Target, coenzyme PQQ synthesis protein D from Pleurocapsales: MIEENQIHALDYLGLSAGVRLHWSEVRQQHWLLFPEGALALNSTAVAILAQCNGYHSFEAIATALEKQFSDVKESDLQDLLSYMMKRGLLINQAQL

Starting nanobody (numbered sequentially, not by an antibody scheme): QVQLVESGGGLVQAGGSLRLSCAASGSIDSNNVMGWYRQAPGKQRELVATISSSGSINYADSVKGRFTISRDNAKNTVYLQMNSLKPEDTAVYYCRHEAYYPGFMAEYWGQGTQVTVSS

Structure prediction before any mutation:
């Protein structure tokens, strides 16, 4: 059975309404904020999510990150994005 | 998403007991830490107790020997048994769920439940 929240190479990903990136001076930490909680992000995760504007496919995001970070693991990218899709933090624009 | 709902707060006299519950629902992370934090008026939120999904427990010094944290993994529920309550324990008690992944940490909070201990 295929999970409906799996990330595919042609998906076009954007942050859901009410989800935003935030730098906290108090915690000295990048966060992804949403009504029910937050994700504390490292620099790679921030770079990934900055590309999630609804106009980039997963494949394009992965390619852009390989240019920025020589040791980016595609599995970590997929883990973050899959987590967010399962929780409704990302939406698939579905070739709007 | 993970939703956390606290219950069991209320008014109790010093020396009394309360049991708080925190039910987690939604997309629950299998490897997680749940815990209780409290915030008294005009003070910062502070740790009370944590319990991991594998059963590792930690307590703040101020509650050791009086409070007991436990969890029921089948119900995704965490409990805080509070005995020998003192007026200093008066606070809003918040449930927290956290999980660590490569590249990020997920954090969720409940709405809080009021505990008031009268002298």
């Amino acid at each position: 059975m295929i999970e409906e929240n799996q990330i595919h190479a042609l998906d076009y990903l954007g942050l859901s309404a009410g989800v935003r990136l935030h730098w906290s001076e108090v915690r000295q930490q990048h966060w992804l904020l949403f009504p029910e909680g937050a994700l504390a992000l490292n620099s790679t995760a921030v770079a990934i999510l900055a590309q999630c504007n609804g106009y980039h496919s997963f494949e394009a995001i992965a390619t852009a990150l390989e240019k920025q970070f020589s040791d980016v693991k595609e599995s970590d990218l997929q883990d973050l994005l899959s987590y967010m899709m399962k929780r409704g933090l990302l939406i698939n624009q579905a070739q709007l | 998403q993970v939703q956390l709902v606290e219950s069991g707060g209320g008014l109790v006299q010093a020396g009394g007991s309360l049991r708080l519950s925190c039910a987690a629902s939604g997309s629950i992370d299998s490897n997680n830490v749940m815990g209780w934090y409290r915030q008294a008026p005009g003070k910062q939120r502070e740790l009370v107790a944590t319990i991991s999904s594998s059963g590792s427990i930690n307590y703040a010094d101020s509650v050791k020997g009086r409070f007991t944290i436990s969890r029921d993994n089948a119900k995704n529920t965490v409990y805080l048994q509070m005995n020998s309550l003192k007026p200093e324990d008066t606070a809003v008690y918040y449930c927290r769920h956290e999980a660590y992944y490569p590249g990020f940490m997920a954090e969720y909070w409940g709405q809080g439940t009021q505990v008031t201990v009268s002298s």

All structures and binding outcomes described here are computer predictions, not measurements.

## Variant 1: Gly103→Thr

Gly103→Thr, in the binder's CDR3 loop, increases predicted affinity. The model cannot place the starting nanobody on the target with confidence. With threonine it can: residue 103 forms a backbone-to-backbone hydrogen bond with target Asn42 and rests against Asn42, Thr44 and Asp76. Threonine is less flexible than glycine and offers a small surface for packing, either of which may help settle the loop. This variant becomes the current lead.

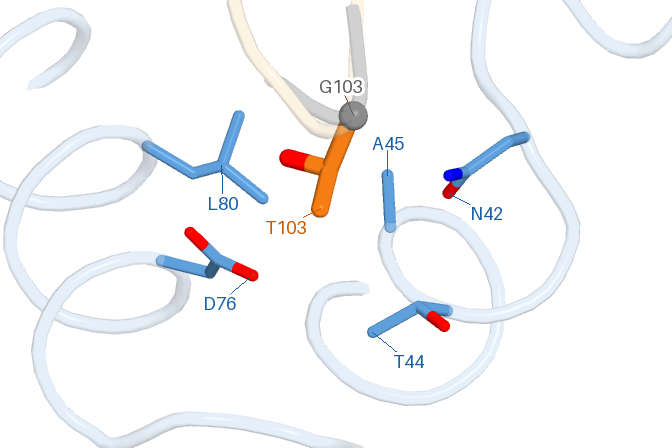
Gly103→Thr near target Asn42, Thr44 and Asp76, with the old side chain in gray, the new one in orange and target residues in blue. Only one of the repeated predictions is pictured each time, with dashes for its possible hydrogen bonds; a bond that most other predictions lack is treated as absent in the text.

## Variant 2: Ser27→Asn, Thr103→Phe, Phe104→Tyr

Combining Ser27→Asn in CDR1 with Thr103→Phe and Phe104→Tyr in CDR3 makes the nanobody much less likely to bind, by the model. In the current lead, Ser27 hydrogen-bonds to target Arg87 through a backbone atom, Thr103 sits against Asn42, and Phe104 lies on target Leu39, Leu80 and Tyr83. The variant has no reliable pose, and the blame cannot be divided among the three replacements. None is kept.

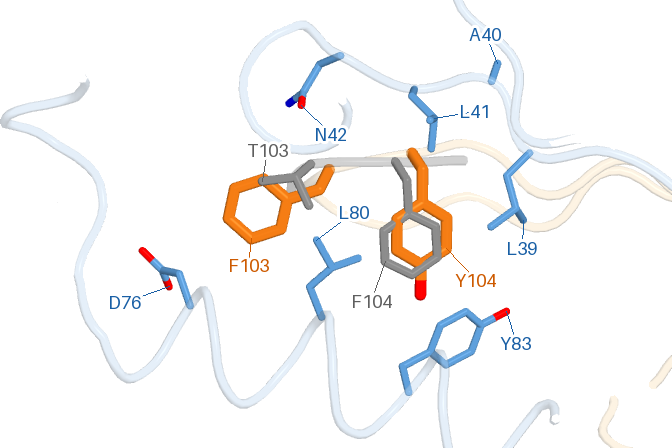
Thr103→Phe and Phe104→Tyr near target Leu39, Asn42, Asp76, Leu80 and Tyr83.

## Variant 3: Tyr101→His, Met105→Ile, Glu107→Leu

Three CDR3 replacements, Tyr101→His, Met105→Ile and Glu107→Leu, are together predicted to stabilize the complex. Tyr101 touches only target Tyr83, whereas histidine also packs against Asp79 and hydrogen-bonds to it. Binder residues 105 and 107 keep their backbone hydrogen bonds to Ala40 and Ala38 on a target strand, and 107 still leans on target Trp31. Binder Phe104 now reaches Leu41 too.

Isoleucine favors strand geometry, and leucine is a more natural neighbor for tryptophan than a carboxylate is. Any of the three could be contributing, and all pass into the current lead.

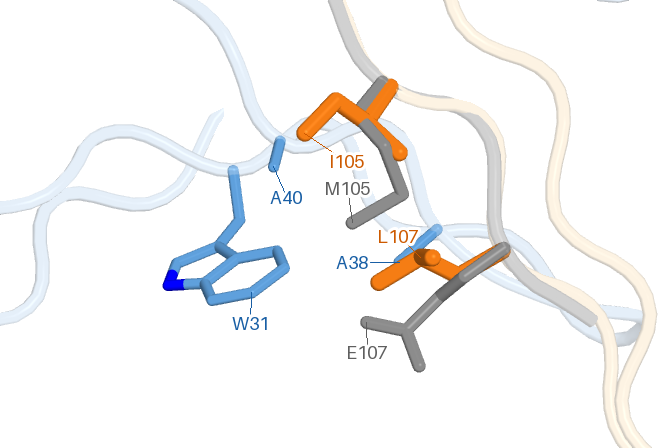
Met105→Ile and Glu107→Leu beside target Trp31, Ala38 and Ala40.

## Variant 4: Thr103→Ala

For Thr103→Ala in CDR3, the predicted effect is strongly negative. Alanine preserves the backbone bond to target Asn42 but gives up threonine's packing on Asn42, Thr44, Ala45 and Asp76. Binder His101 also lets go of Asp79, while binder Gln1 and Asp29 find new contacts. The threonine side chain apparently matters beyond the backbone bond, so it stays.

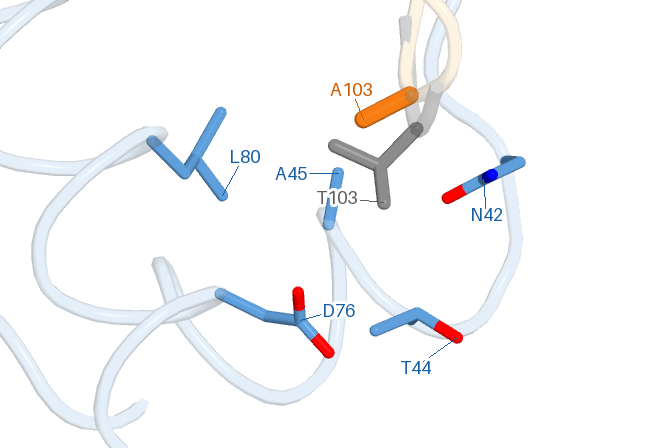
Thr103→Ala near target Asn42, Thr44, Ala45 and Asp76.

## Variant 5: Ala106→Glu

Ala106→Glu, also in CDR3, sharply decreases predicted affinity. Alanine simply touches target Tyr83. Glutamate adds packing on Leu39, a hydrogen bond to Tyr83 and a salt bridge with Arg87, while binder Ser27 loses Arg87 and binder Gln1 loses Glu36.

The new contacts look attractive and do not readily explain the result. Removing water from a charge beside a leucine may cost more than the salt bridge repays. Alanine is retained.

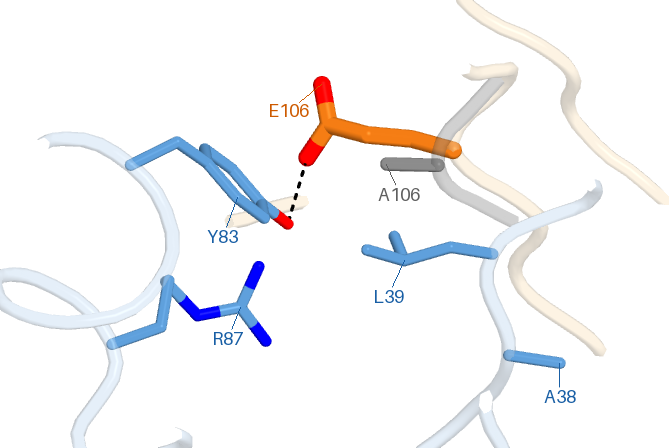
Ala106→Glu beside target Leu39, Tyr83 and Arg87.

## Variant 6: Phe104→Tyr

On its own, the CDR3 replacement Phe104→Tyr is computed to be unfavorable. Phenylalanine lies among target Leu39, Leu41, Leu80 and Tyr83, bridging strand and helix. Tyrosine misses Leu41, and binder His101 stops packing on Asp79. The added hydroxyl finds no hydrogen-bond partner on the target and probably fits poorly in this oily patch. The current lead is unchanged.

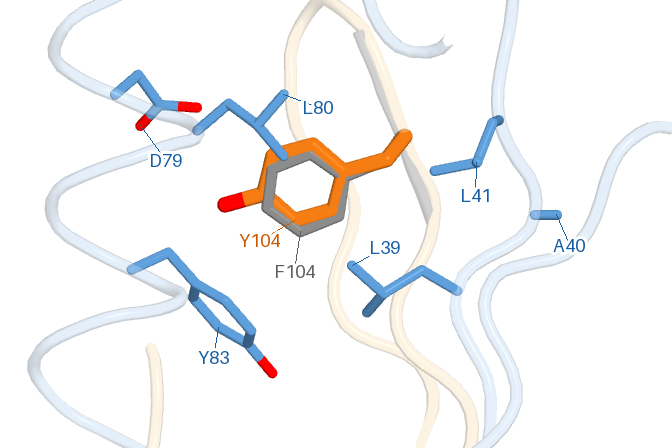
Phe104→Tyr among target Leu39, Leu41, Leu80 and Tyr83.

## Variant 7: Thr103→Trp

Thr103→Trp is predicted to destabilize the complex. The CDR3 backbone still bonds to target Asn42, and the large ring touches Thr44, Asp76 and Leu80, but packing on Asn42 and Ala45 disappears. Binder His101 switches its hydrogen bond from Asp79 to Tyr83, and binder Ala106 leaves Tyr83. The bulk seems to shift the surrounding loop, and the replacement is dropped.

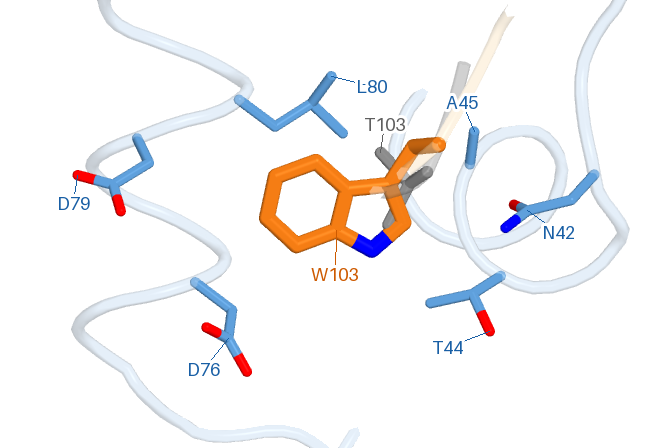
Thr103→Trp near target Asn42, Thr44, Ala45, Asp76 and Leu80.

## Variant 8: His101→Gly

With His101→Gly in CDR3, the nanobody is less likely to bind, by the model. Histidine hydrogen-bonds to target Asp79 and packs on Asp79 and Tyr83; glycine makes no lasting contact. Binder Pro102 now touches Asp79, but Phe104 slips off target Leu41. This supports a role for the histidine, although glycine may also loosen the loop. His101 remains.

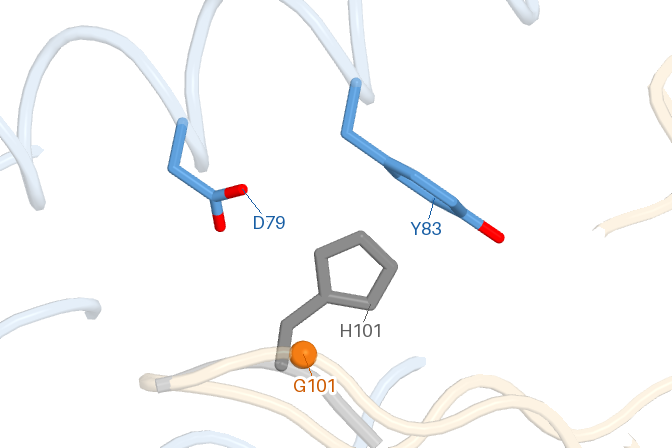
His101→Gly beside target Asp79 and Tyr83.

## Variant 9: Tyr108→Ile

Tyr108→Ile, at the end of CDR3, brings a large increase in predicted affinity. Tyrosine packs on target Phe34, Glu36 and Gly37 and hydrogen-bonds to Tyr83. Of these partners isoleucine keeps only Phe34, and it adds Arg87.

The neighbors respond as well. Binder framework residue Trp109 gains a backbone-to-backbone hydrogen bond with target Glu36, and Val2 replaces Ser27 in bonding to Arg87, while Gln1 leaves Glu36. The smaller, branched side chain plausibly lets the two backbones pair over a longer stretch. This variant takes over as the current lead.

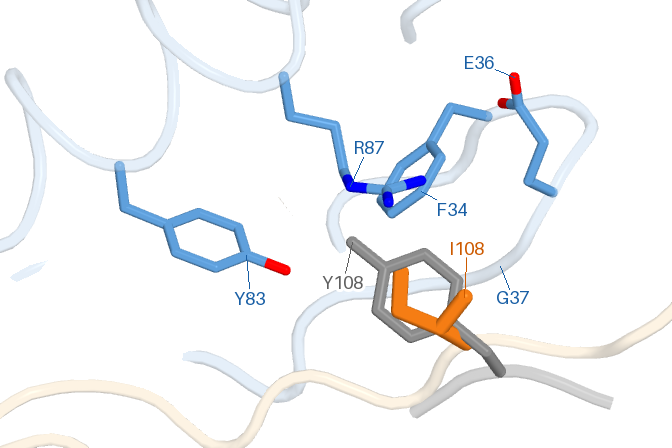
Tyr108→Ile near target Phe34, Glu36, Gly37, Tyr83 and Arg87.

## Variant 10: Thr103→Asp, Leu107→Phe, Ile108→Tyr

The CDR3 combination of Thr103→Asp, Leu107→Phe and Ile108→Tyr is computed to be highly unfavorable. Aspartate gains a hydrogen bond to target Asn42 but loses Thr44, Ala45 and Asp76, perhaps because the two aspartates repel. Phe107 makes the same contacts as leucine. Tyr108 trades target Arg87 for Glu36, and the bonds from binder Val2 to Arg87 and His101 to Asp79 vanish.

Restoring tyrosine reverses a favorable replacement and may explain much of the loss, so the other two cannot be judged individually. All three are discarded.

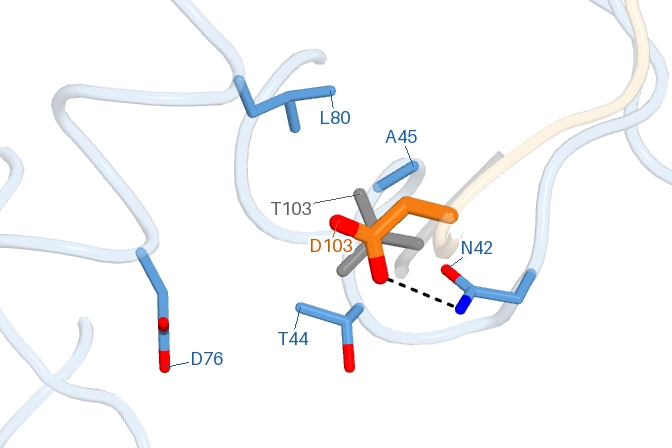
Thr103→Asp near target Asn42, Thr44, Ala45 and Asp76.

## Variant 11: Phe104→Ile

Phe104→Ile makes binding far less likely, by the model. In the current lead this CDR3 ring spans target Leu39, Leu41, Leu80 and Tyr83; with isoleucine, the nanobody can no longer be positioned reliably. Hydrophobicity alone appears insufficient, perhaps because a short, branched side chain cannot cover the same surface as a flat ring. Phenylalanine stays.

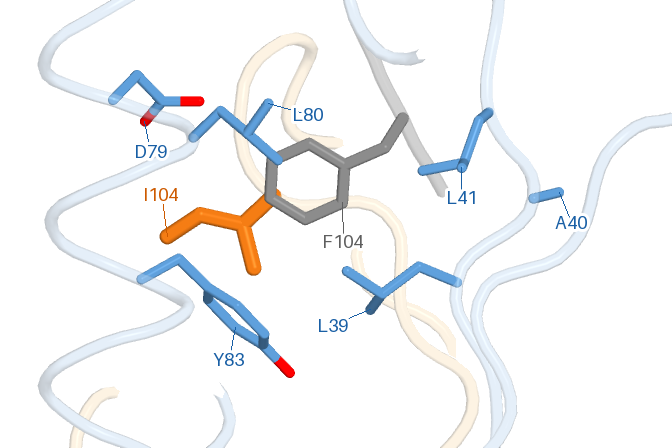
Phe104→Ile, with the variant laid onto the earlier design's pose, among target Leu39, Leu41, Leu80 and Tyr83.

## Variant 12: Phe104→Trp

At the same CDR3 position, Phe104→Trp is predicted to destabilize the complex substantially. Tryptophan keeps target Leu39, Leu80 and Tyr83 but exchanges Leu41 for Asp79, and binder Thr103 loses Ala45. The double ring may be too wide to seat as phenylalanine does. It is not adopted.

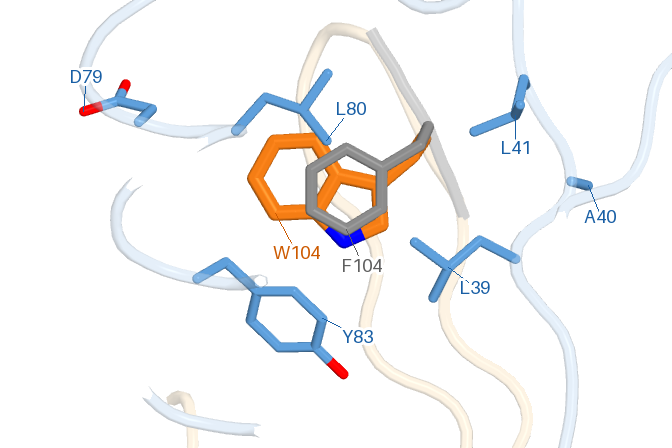
Phe104→Trp among target Leu39, Leu41, Asp79, Leu80 and Tyr83.

## Variant 13: Ser54→Gly

Ser54→Gly, in CDR2, leaves predicted affinity essentially unchanged. Neither residue makes a persistent contact with the target, which is consistent with the neutral result. The current lead keeps its serine.

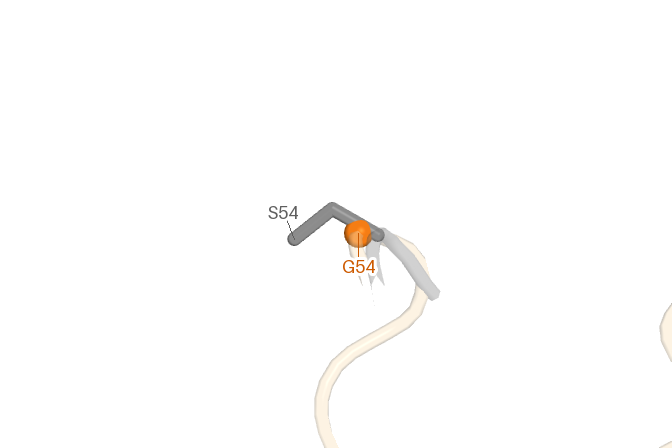
Ser54→Gly, with no target residue close enough to be drawn.

## Variant 14: Phe104→His

The predicted effect of Phe104→His in CDR3 is markedly negative. Histidine holds on to target Leu39 and Leu80 but loses Leu41 and Tyr83. Binder Ile108 also leaves Arg87, although Pro102 gains a backbone hydrogen bond to Asn42. A smaller, polar ring seems a poor match for this hydrophobic surface, and the variant is set aside.

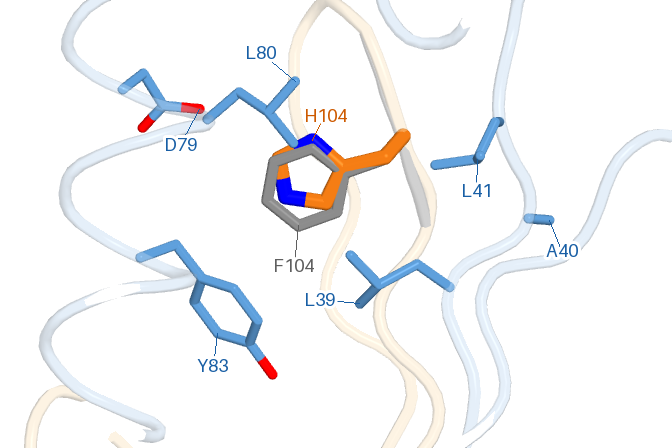
Phe104→His among target Leu39, Leu41, Leu80 and Tyr83.

## Variant 15: Ala106→Phe

Predicted affinity decreases with Ala106→Phe in CDR3. Where alanine touches only target Tyr83, the ring also reaches Phe34, Leu39 and Arg87. Binder Gln1, Val2 and Ile108 all lose Arg87, while Ser27 and Asp29 pick up Arg87 and Tyr83, respectively. Like glutamate, the larger side chain appears to make its contacts at the expense of other binder residues. Ala106 is kept.

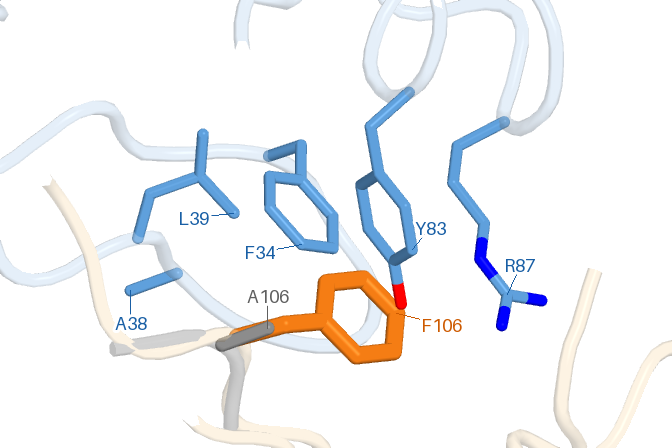
Ala106→Phe beside target Phe34, Leu39, Tyr83 and Arg87.

## Variant 16: Thr103→Trp

Thr103→Trp, now in the presence of binder Ile108, is computed to be very unfavorable. The CDR3 backbone bond to target Asn42 survives, but tryptophan packs only on Leu80, giving up all of threonine's packing. Binder His101 again moves its hydrogen bond from Asp79 to Tyr83, and Gln1 and Val2 lose Arg87. Finding a penalty in both backgrounds suggests that the site suits a compact residue. Threonine remains.

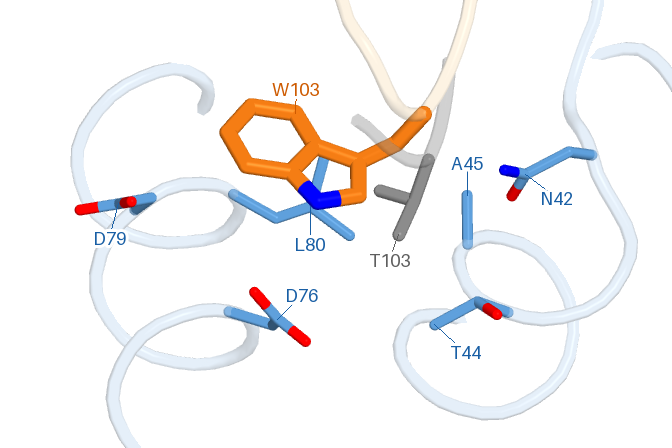
Thr103→Trp in the Ile108 background, near target Asn42, Thr44, Asp76 and Leu80.

## The resulting design

The best design overall is variant 9, which carries Tyr101→His, Gly103→Thr, Met105→Ile, Glu107→Leu and Tyr108→Ile. By the model it is far more likely to bind than the starting nanobody, and its interface is predicted with confidence.

Final sequence: QVQLVESGGGLVQAGGSLRLSCAASGSIDSNNVMGWYRQAPGKQRELVATISSSGSINYADSVKGRFTISRDNAKNTVYLQMNSLKPEDTAVYYCRHEAYHPTFIALIWGQGTQVTVSS

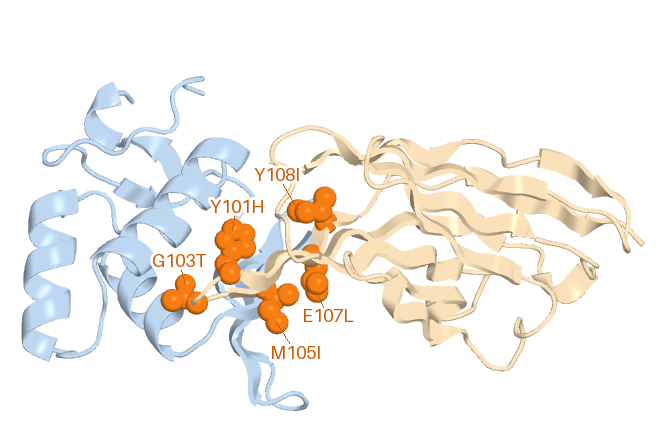
The whole final complex, with the target in pale blue, the binder in pale orange and the side chains that differ from the start as orange spheres.

## What this target wants

The predictions favor a CDR3 that runs alongside the target's strand, with binder residues 103, 105, 107 and 109 pairing their backbones with target Asn42, Ala40, Ala38 and Glu36. The binder's first two residues add contacts near target Lys86 and Arg87.

Among the side chains, binder position 104 appears to need phenylalanine, lying on target Leu39, Leu41, Leu80 and Tyr83. Position 103 favors compact threonine against target Asn42, Thr44, Ala45 and Asp76. Histidine at 101 supplies a hydrogen bond to target Asp79, small alanine suits 106 beside target Tyr83, and isoleucine at 108 fits against target Phe34 and Arg87. Ile105 and Leu107 are compatible with this interface, though their separate contributions are unknown.

The predictions argue against glycine at 101, glycine, alanine or tryptophan at 103, tyrosine, tryptophan, histidine or isoleucine at 104, glutamate or phenylalanine at 106, and tyrosine at 108. Extra contacts at one position are no guarantee of a predicted gain, especially when they displace those that other binder residues already make.